Designing a nanobody against Shewanella molybdenum cofactor guanylyltransferase

The target is molybdenum cofactor guanylyltransferase from Shewanella: MPRQIDAVVLAGGKARRMDGDDKGLVLLAGQPLIVHTLNRLKNQVTRILINANRNGDRYANFGHQVISDGNLDFAGPLAGILSALHHTSAELLLVVPCDCPQLPEDLLPRLLAGLEQENAELAIACDAQRSHPVVMLLRTELKQAIADYLSTGERRVEHWCQSRKLAKVSFADKPGAFTNLNTKDELTQWEQTNH

The starting nanobody, numbered sequentially rather than by an antibody scheme, is: QVQLQESGGGLVQAGGSLRLSCAVSGSISSINIMGWYRQAPGKQREFVASITDDGTTSYRDSVKGRFTISRDNAKNTVYLQMNSLKPEDTAVYYCNAVVRIDVVRNLYEVYWGQGTQVTVSS

The two are predicted to dock like this:
């Protein structure tokens, strides 16, 4: 059966700050980090939502709908995912953080293959070192399950993922693909090696 | 109706070579990515190699330098050349194709083949 797939890029929350700056808007090689991430997605998805709780007017300039967490402000990435689930009629939602300039251009097809092969509710990306639960493809029918989890006061993404039928999809062939650039030194290093 | 058919599997001694083929039949305009996965007895299916429609390849680390994926877009066929085979390469090899069948609505479909057995004896 064909699958309609939308994406959300997570740019919200206090944990996404870099020296007080909104991380998605910090420049890397002259372009905001989120623009690098959006460029890695442009040939994989058509409809992208940007989840942001600050600077909505600035994020709106990147050509995609901006959504906020609403009543679940600062409840972590699952709040942003839940907000996106309220704004999509697709069967699957791809979730990525805003600060992955090396995001694989085969990310969605490989997550989809893993999800389907395991008949899973969601798939997360892994590299050689760890899982990356905020790089996720999930069935949008999970909206209520996420809402229920958050209503208990829990918010940890990986804990929730492990309670579901989860496919772990390896991207060990792409070292550094999910590296988050969290400091100005890391941004400078990236610019010097990736022009 | 889209179907994938693998061929080229078999029994080979360690150090040998095999070439797998996967033909995609049916009416499709383009295939975003084609790939090979494998499953050894008692293990989960694992990624081996993929190739995008523009020719970008990806490989599992344990097969880099030994396996080469290629595709013939005119024939909708993907190949896996497997050199320097090792007993740990023994598995059923599955072809897949991921097709973005509608760009505007972003509709995707995944197709899997039936698998072909590769057995590498020591």
């Amino acid at each position: 059966m064909p699958r309609q797939i939308d994406a959300v890029v997570l740019a919200g929350g206090k944990a996404r700050r870099m020296d007080g700056d909104d991380k998605g808007l910090v420049l890397l090689a002259g372009q905001p980090l989120i623009v690098h991430t959006l460029n890695r997605l442009k040939n994989q998805v058509t409809r992208i939502l940007i989840n942001a709780n600050r600077n909505g007017d600035r994020y709106a300039n990147f050509g995609h709908q901006v959504i906020s967490d609403g009543n679940l402000d600062f409840a972590g990435p699952l709040a942003g995912i839940l907000s996106a689930l309220h704004h999509t009629s697709a069967e699957l939602l791809l979730v990525v953080p805003c600060d992955c300039p090396q995001l694989p251009e085969d990310l969605l097809p490989r997550l989809l293959a893993g999800l389907e092969q395991e008949n899973a509710e969601l798939a997360i990306a892994c590299d050689a070192q760890r899982s990356h639960p905020v790089v996720m493809l999930l069935r949008t029918e999970l909206k209520q399950a996420i809402a229920d989890y958050l209503s208990t006061g829990e918010r940890r993404v990986e804990h929730w993922c492990q309670s579901r039928k989860l496919a772990k999809v390896s991207f060990a062939d792409k070292p550094g693909a999910f590296t988050n650039l969290n400091t100005k030194d890391e941004l400078t290093q990236w610019e010097q090696t990736n022009h | 109706q889209v179907q994938l058919q693998e061929s080229g599997g078999g029994l080979v001694q360690a150090g040998g070579s095999l070439r797998l083929s996967c033909a995609v039949s049916g009416s499709i305009s383009s295939i975003n990515i084609m790939g090979w996965y494998r499953q050894a007895p008692g293990k989960q299916r694992e990624f081996v190699a993929s190739i995008t429609d523009d020719g970008t390849t990806s490989y599992r680390d344990s097969v880099k330098g030994r396996f080469t994926i290629s595709r013939d877009n005119a024939k909708n066929t993907v190949y896996l050349q497997m050199n320097s085979l090792k007993p740990e390469d023994t598995a059923v090899y599955y072809c897949n194709a991921v097709v973005r069948i509608d760009v505007v609505r972003n509709l995707y479909e995944v197709y899997w083949g039936q698998g072909t057995q590769v057995t590498v004896s020591s």

All structures and outcomes described here come from computation, and none has been measured.

1. The binder changes T52→E, V104→S, L107→R and Y108→F are predicted to lower binding sharply. In the starting design, Y108 in CDR3 lies against target I5, L108 and L112 and hydrogen-bonds to the backbone of target Q44, while L107 rests on target Q4. Phenylalanine lacks the hydroxyl for that bond, but the variant has no reliable modelled placement, and no single change can be blamed.

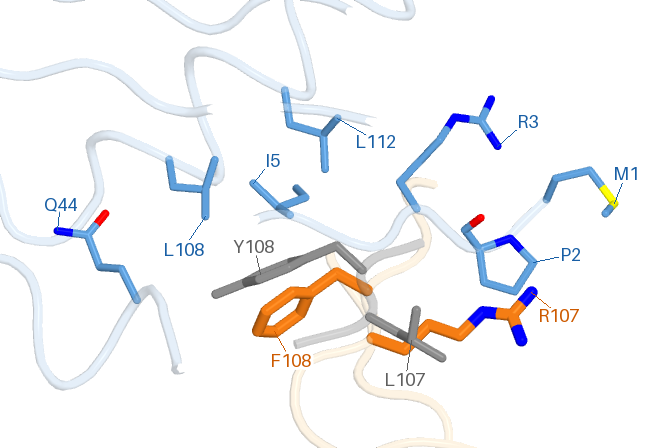
Y108→F and L107→R overlaid on the earlier pose near target R3, I5 and Q44, with old side chains gray, new ones orange and target residues blue. These views use one predicted model apiece and draw its polar contacts as dashes; only those that persist from model to model count as bonds in the text.

2. Adding R100→N, V104→S, N106→G and Y108→F to the starting binder should make binding much weaker. In CDR3, R100 hydrogen-bonds to target N43 and T46, and N106 to the backbone of target I5. Shortening one side chain and removing the other may loosen the loop, although the complex is too uncertain to confirm this.

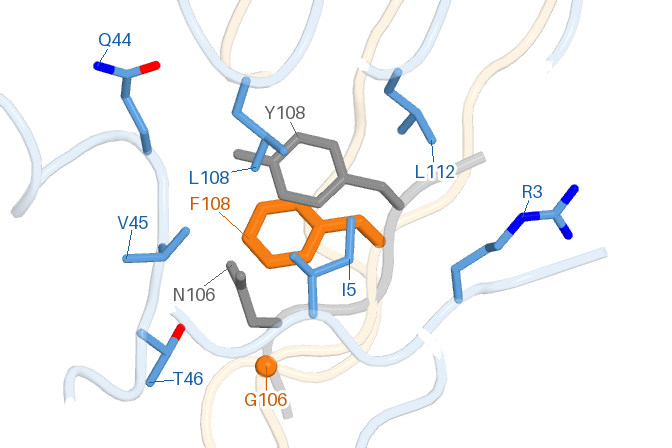
Y108→F and N106→G beside target R3, I5, Q44 and T46.

3. Predicted binding by the V110→L variant falls far behind the best design so far. Valine at this CDR3 position sits against L112 and E116 of a target helix; leucine keeps E116 but trades L112 for A113. The longer side chain may fit poorly with the loop as it stands, though so modest a shift hardly explains the size of the loss.

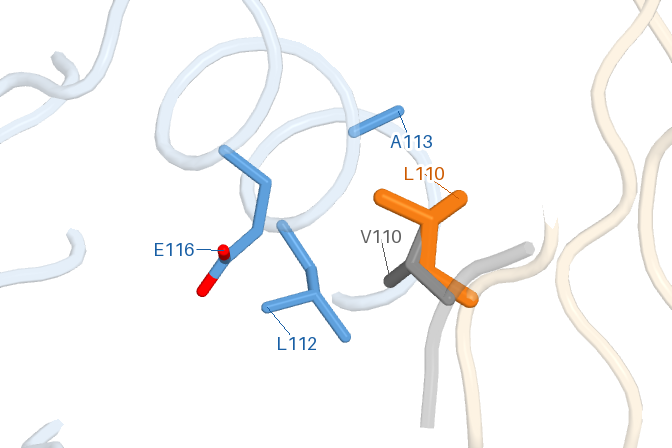
V110→L with target L112, A113 and E116.

4. For S50→D, S58→T, Y59→F and L107→V, the computed result is a large loss. In CDR2, S58 hydrogen-bonds to target D106 and K174, while S50 and Y59 only graze target D106 and D173, respectively. An aspartate at 50 could repel target D106, but this is conjecture, since no dependable pose emerges.

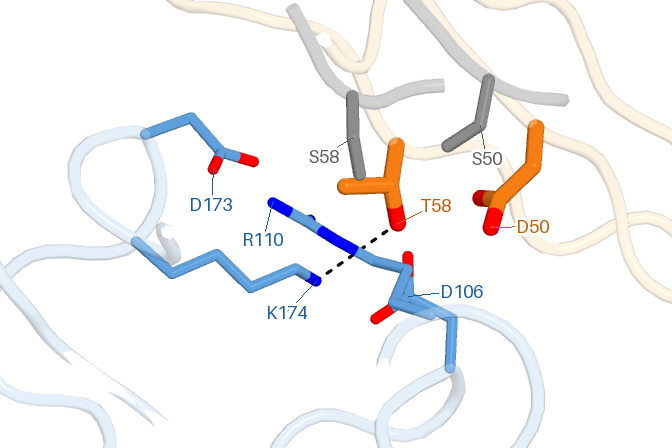
S58→T and S50→D near target D106, R110, D173 and K174.

5. With I33→T, S58→R, I101→V and L107→R, expected binding drops steeply. Binder I33 in CDR1 and I101 in CDR3 cover target P109 and P2, and both replacements offer less nonpolar surface. Arginine at 58 would also bring positive charge toward target K174. The variant's position is unresolved, so these possibilities cannot be separated.

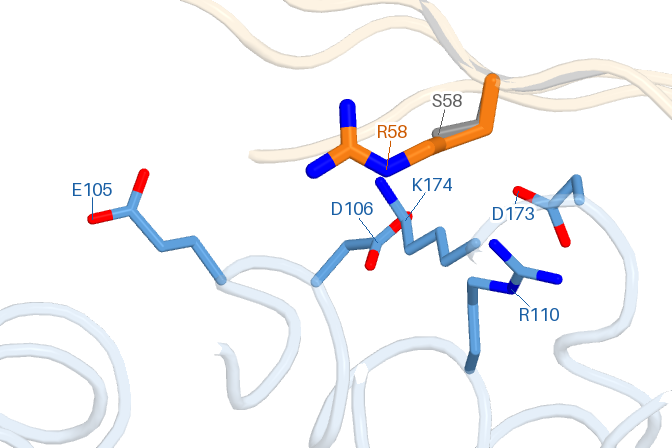
S58→R overlaid on the earlier pose near target E105, D106 and K174.

6. Introducing N106→Y, L107→S, Y108→F and V110→Q should weaken binding greatly. These CDR3 positions run along target R3 to I5 and on to the helix at target L112. Two aliphatic side chains become polar and a compact amide becomes a ring, plausibly spoiling the fit; the modelling settles on no clear arrangement.

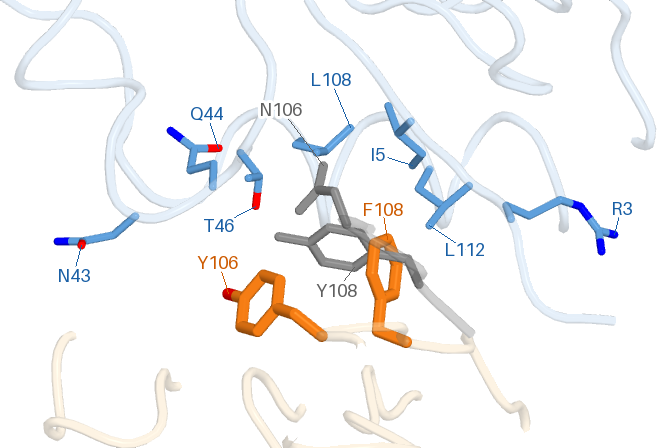
Y108→F and N106→Y overlaid on the earlier pose near target R3, I5 and T46.

7. Modelled binding by the variant with S50→N, V103→W, N106→S and E109→F resembles that of the best design so far, and the starting design is retained. Binder W103 and S106 preserve the main-chain hydrogen bonds to target T46 and I5, and F109 lies on target M1 and P2 as glutamate did. N50 touches the target only lightly. Binder R105 gains contact with target Q4, while I101 leaves target P2. Bonds made through the backbone may be what lets such different side chains pass.

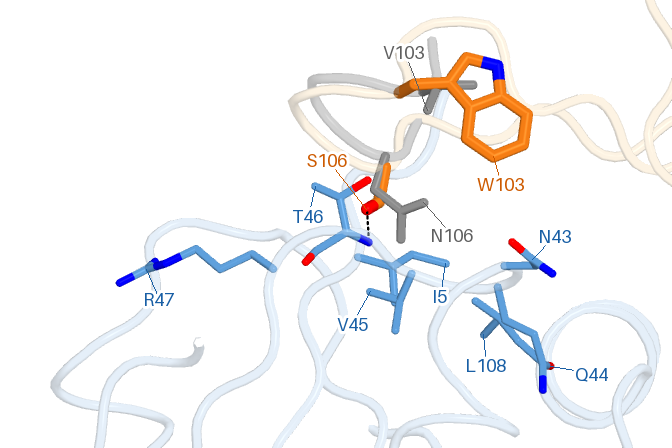
N106→S and V103→W with target I5, V45 and T46.

8. For R100→E, I101→A, N106→Y and Y108→W, the prediction is a heavy loss. The changes reverse the binder's charge beside target N43 and T46, trim the side chain covering target P2, and enlarge both residues that meet target I5. Crowding is possible, but there is no credible pose in which to check it.

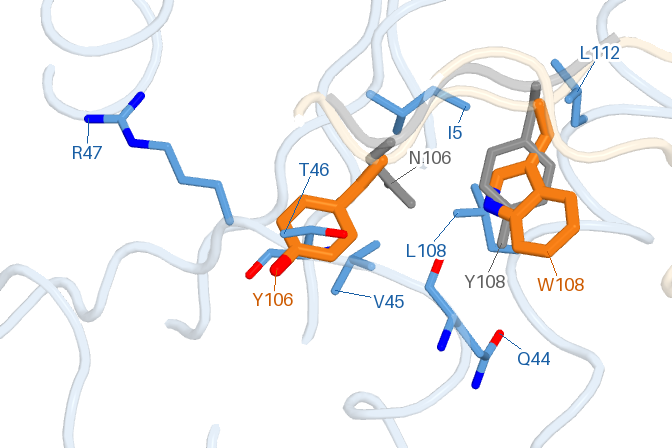
Y108→W and N106→Y overlaid on the earlier pose near target I5, Q44 and T46.

9. With R100→T, I101→V, V104→L and L107→W, computed binding goes down markedly. Threonine probably cannot reach as far as R100 does toward target N43 and T46, and tryptophan adds bulk beside target Q4. The complex is again poorly defined, leaving the cause open.

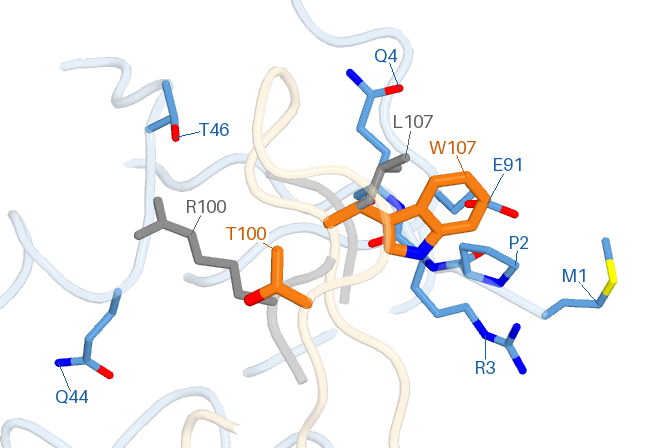
L107→W and R100→T overlaid on the earlier pose near target P2, Q4 and T46.

10. Adding I33→F to the starting binder should make binding much tighter, and the change is carried forward. Isoleucine at this CDR1 position touches only target P109, whereas phenylalanine spans target D106, P109 and R110. A flat ring suits both proline and the long arginine side chain, and this broader coverage probably underlies the gain. Binder S50 also acquires a hydrogen bond to target D106, and N106 bonds to target T46, although Y108 loses touch with target L112.

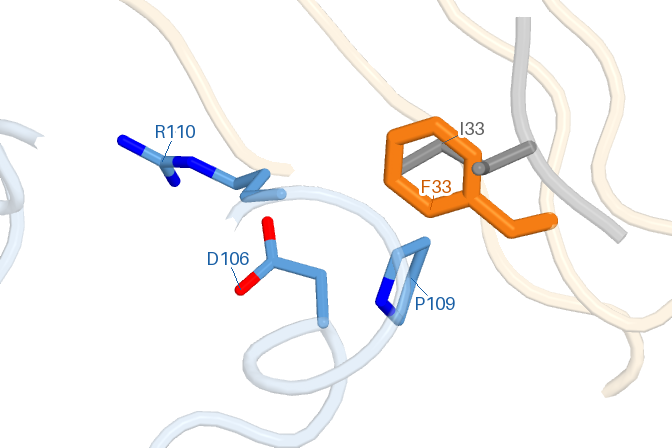
I33→F with target D106, P109 and R110.

11. Predicted binding with F33→Y, R100→N, N106→L and Y108→R trails the best design so far by a wide margin. Leucine cannot make the side-chain hydrogen bonds that binder N106 directs toward target I5, D6 and T46, and arginine puts a charge where Y108 meets nonpolar target I5 and L108. R100 was by now only brushing the target. With no trustworthy placement, the contributions remain unclear.

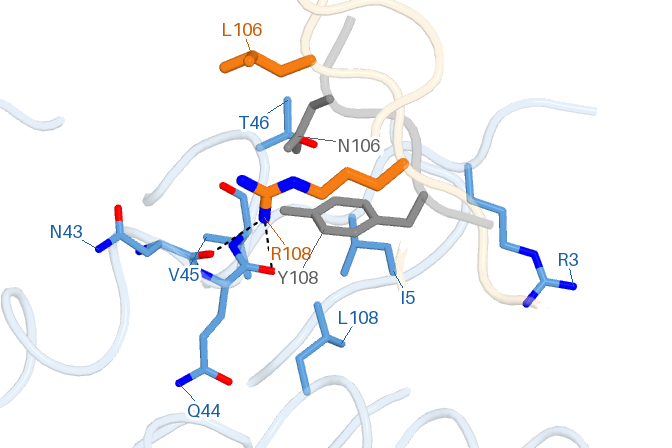
Y108→R and N106→L near target I5, T46 and L108.

12. For Y108→F alone, the computed result is rough parity with the best design so far, and the change is not kept. The binder's phenylalanine retains the backbone pairing with target R3 and the packing against target I5 and L108. The hydrogen bond to the backbone of target Q44 disappears, while binder R100 forms one there. The hydroxyl therefore seems dispensable in this setting.

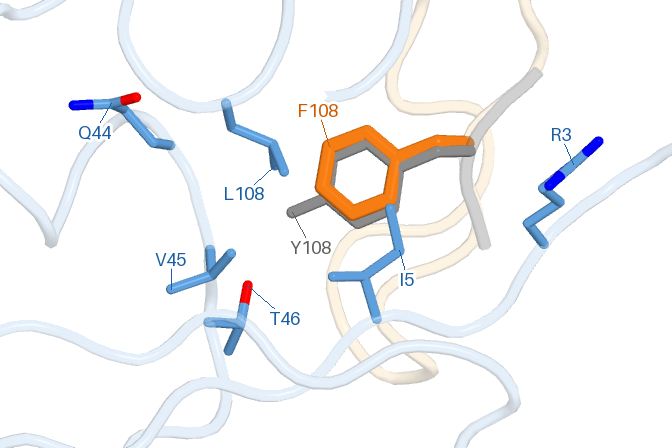
Y108→F with target R3, I5, Q44 and L108.

13. With F33→Y alone, expected binding goes down. The binder's tyrosine covers the same target residues, D106, P109 and R110, so the contacts do not account for the decline. One possibility is that its hydroxyl is partly buried without gaining a hydrogen-bond partner.

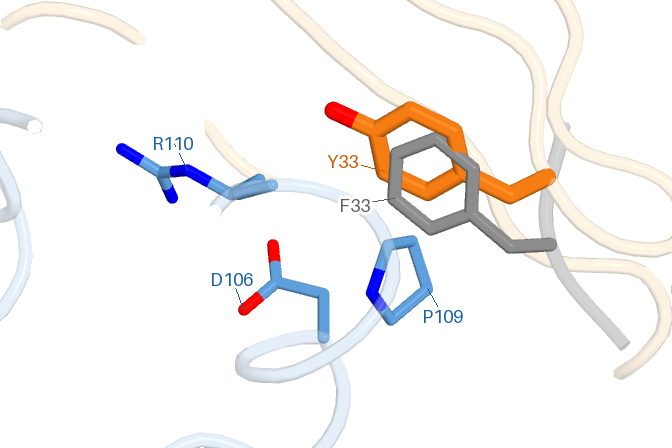
F33→Y with target D106, P109 and R110.

14. Adding T52→N, N106→P, Y108→F and V110→L to the F33 design should tighten binding, and all are carried forward. In CDR2, N52 hydrogen-bonds to the backbone of target E105, which threonine only skimmed. Binder P106, lacking a backbone NH, gives up the pairing with target I5 but holds target T46. F108 stays paired with target R3 and moves onto target Q44 and V45, while L110 meets target L112 and A113. Binder L107 and E109 make further contacts with the target's N-terminus. No change can be credited alone, but the rearranged loop may accommodate the leucine that fared badly in step 3.

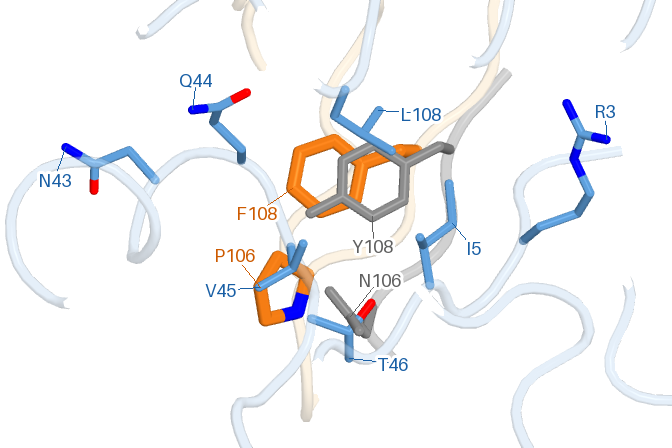
Y108→F and N106→P near target R3, I5, Q44, V45 and T46.

15. Modelled binding with F33→I, D53→S, P106→N and F108→W falls well short of the best design so far. The pose shifts: binder N106 turns toward target K42 to V45, W108 reaches target L108 and P109, and framework F47 leaves target R110. Binder I33 lacks the ring's contact with target D106, and position 53 makes no steady contact either way. Step 10 makes the loss of F33 a likely contributor, though the other changes may share responsibility.

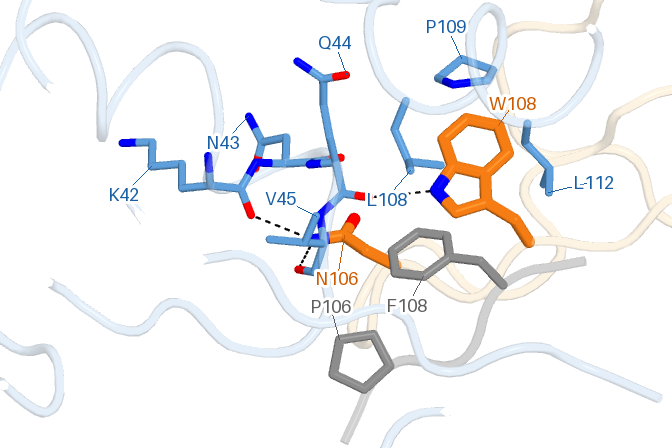
F108→W and P106→N near target K42, Q44, V45, L108 and P109.

The best design overall is that of step 14, which carries I33→F, T52→N, N106→P, Y108→F and V110→L and is predicted to bind far better than the start: QVQLQESGGGLVQAGGSLRLSCAVSGSISSINFMGWYRQAPGKQREFVASINDDGTTSYRDSVKGRFTISRDNAKNTVYLQMNSLKPEDTAVYYCNAVVRIDVVRPLFELYWGQGTQVTVSS

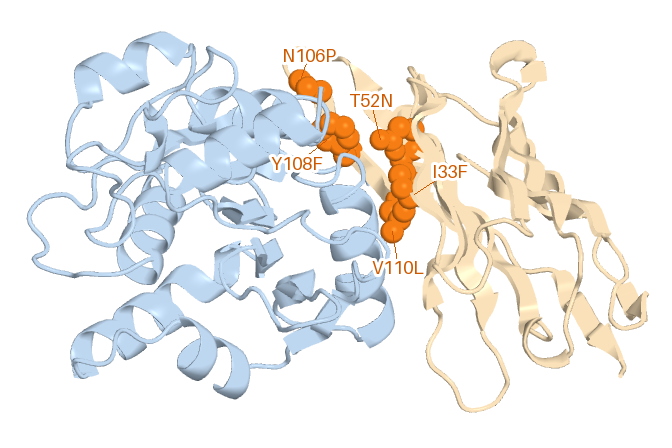
The final complex, with the target pale blue, the binder pale orange and side chains that differ from the start as orange spheres.

The predictions favor, most clearly, phenylalanine at binder position 33, covering target P109 and D106; isoleucine and tyrosine both do worse. Nearby, they favor small polar CDR2 residues, with S50 and S58 bonding to target D106, S58 also to K174, and N52 to the E105 backbone, although none of these is tested alone. Framework Y37, R45, F47 and W112 supply packing along the target helix from R110 to Q117.

In CDR3, the favored arrangement has a compact residue at 106 beside target T46, leucine at 107 against target P2 to Q4, and phenylalanine or tyrosine at 108, paired through its backbone with target R3. Position 110 suits an aliphatic side chain against target L112, with leucine succeeding only alongside other changes. Bulky residues at 106, tryptophan or arginine at 108, and replacements of binder R100 or L107 appear only in variants predicted to bind much more weakly. They are best avoided, with the caution that each comes in combination with other changes.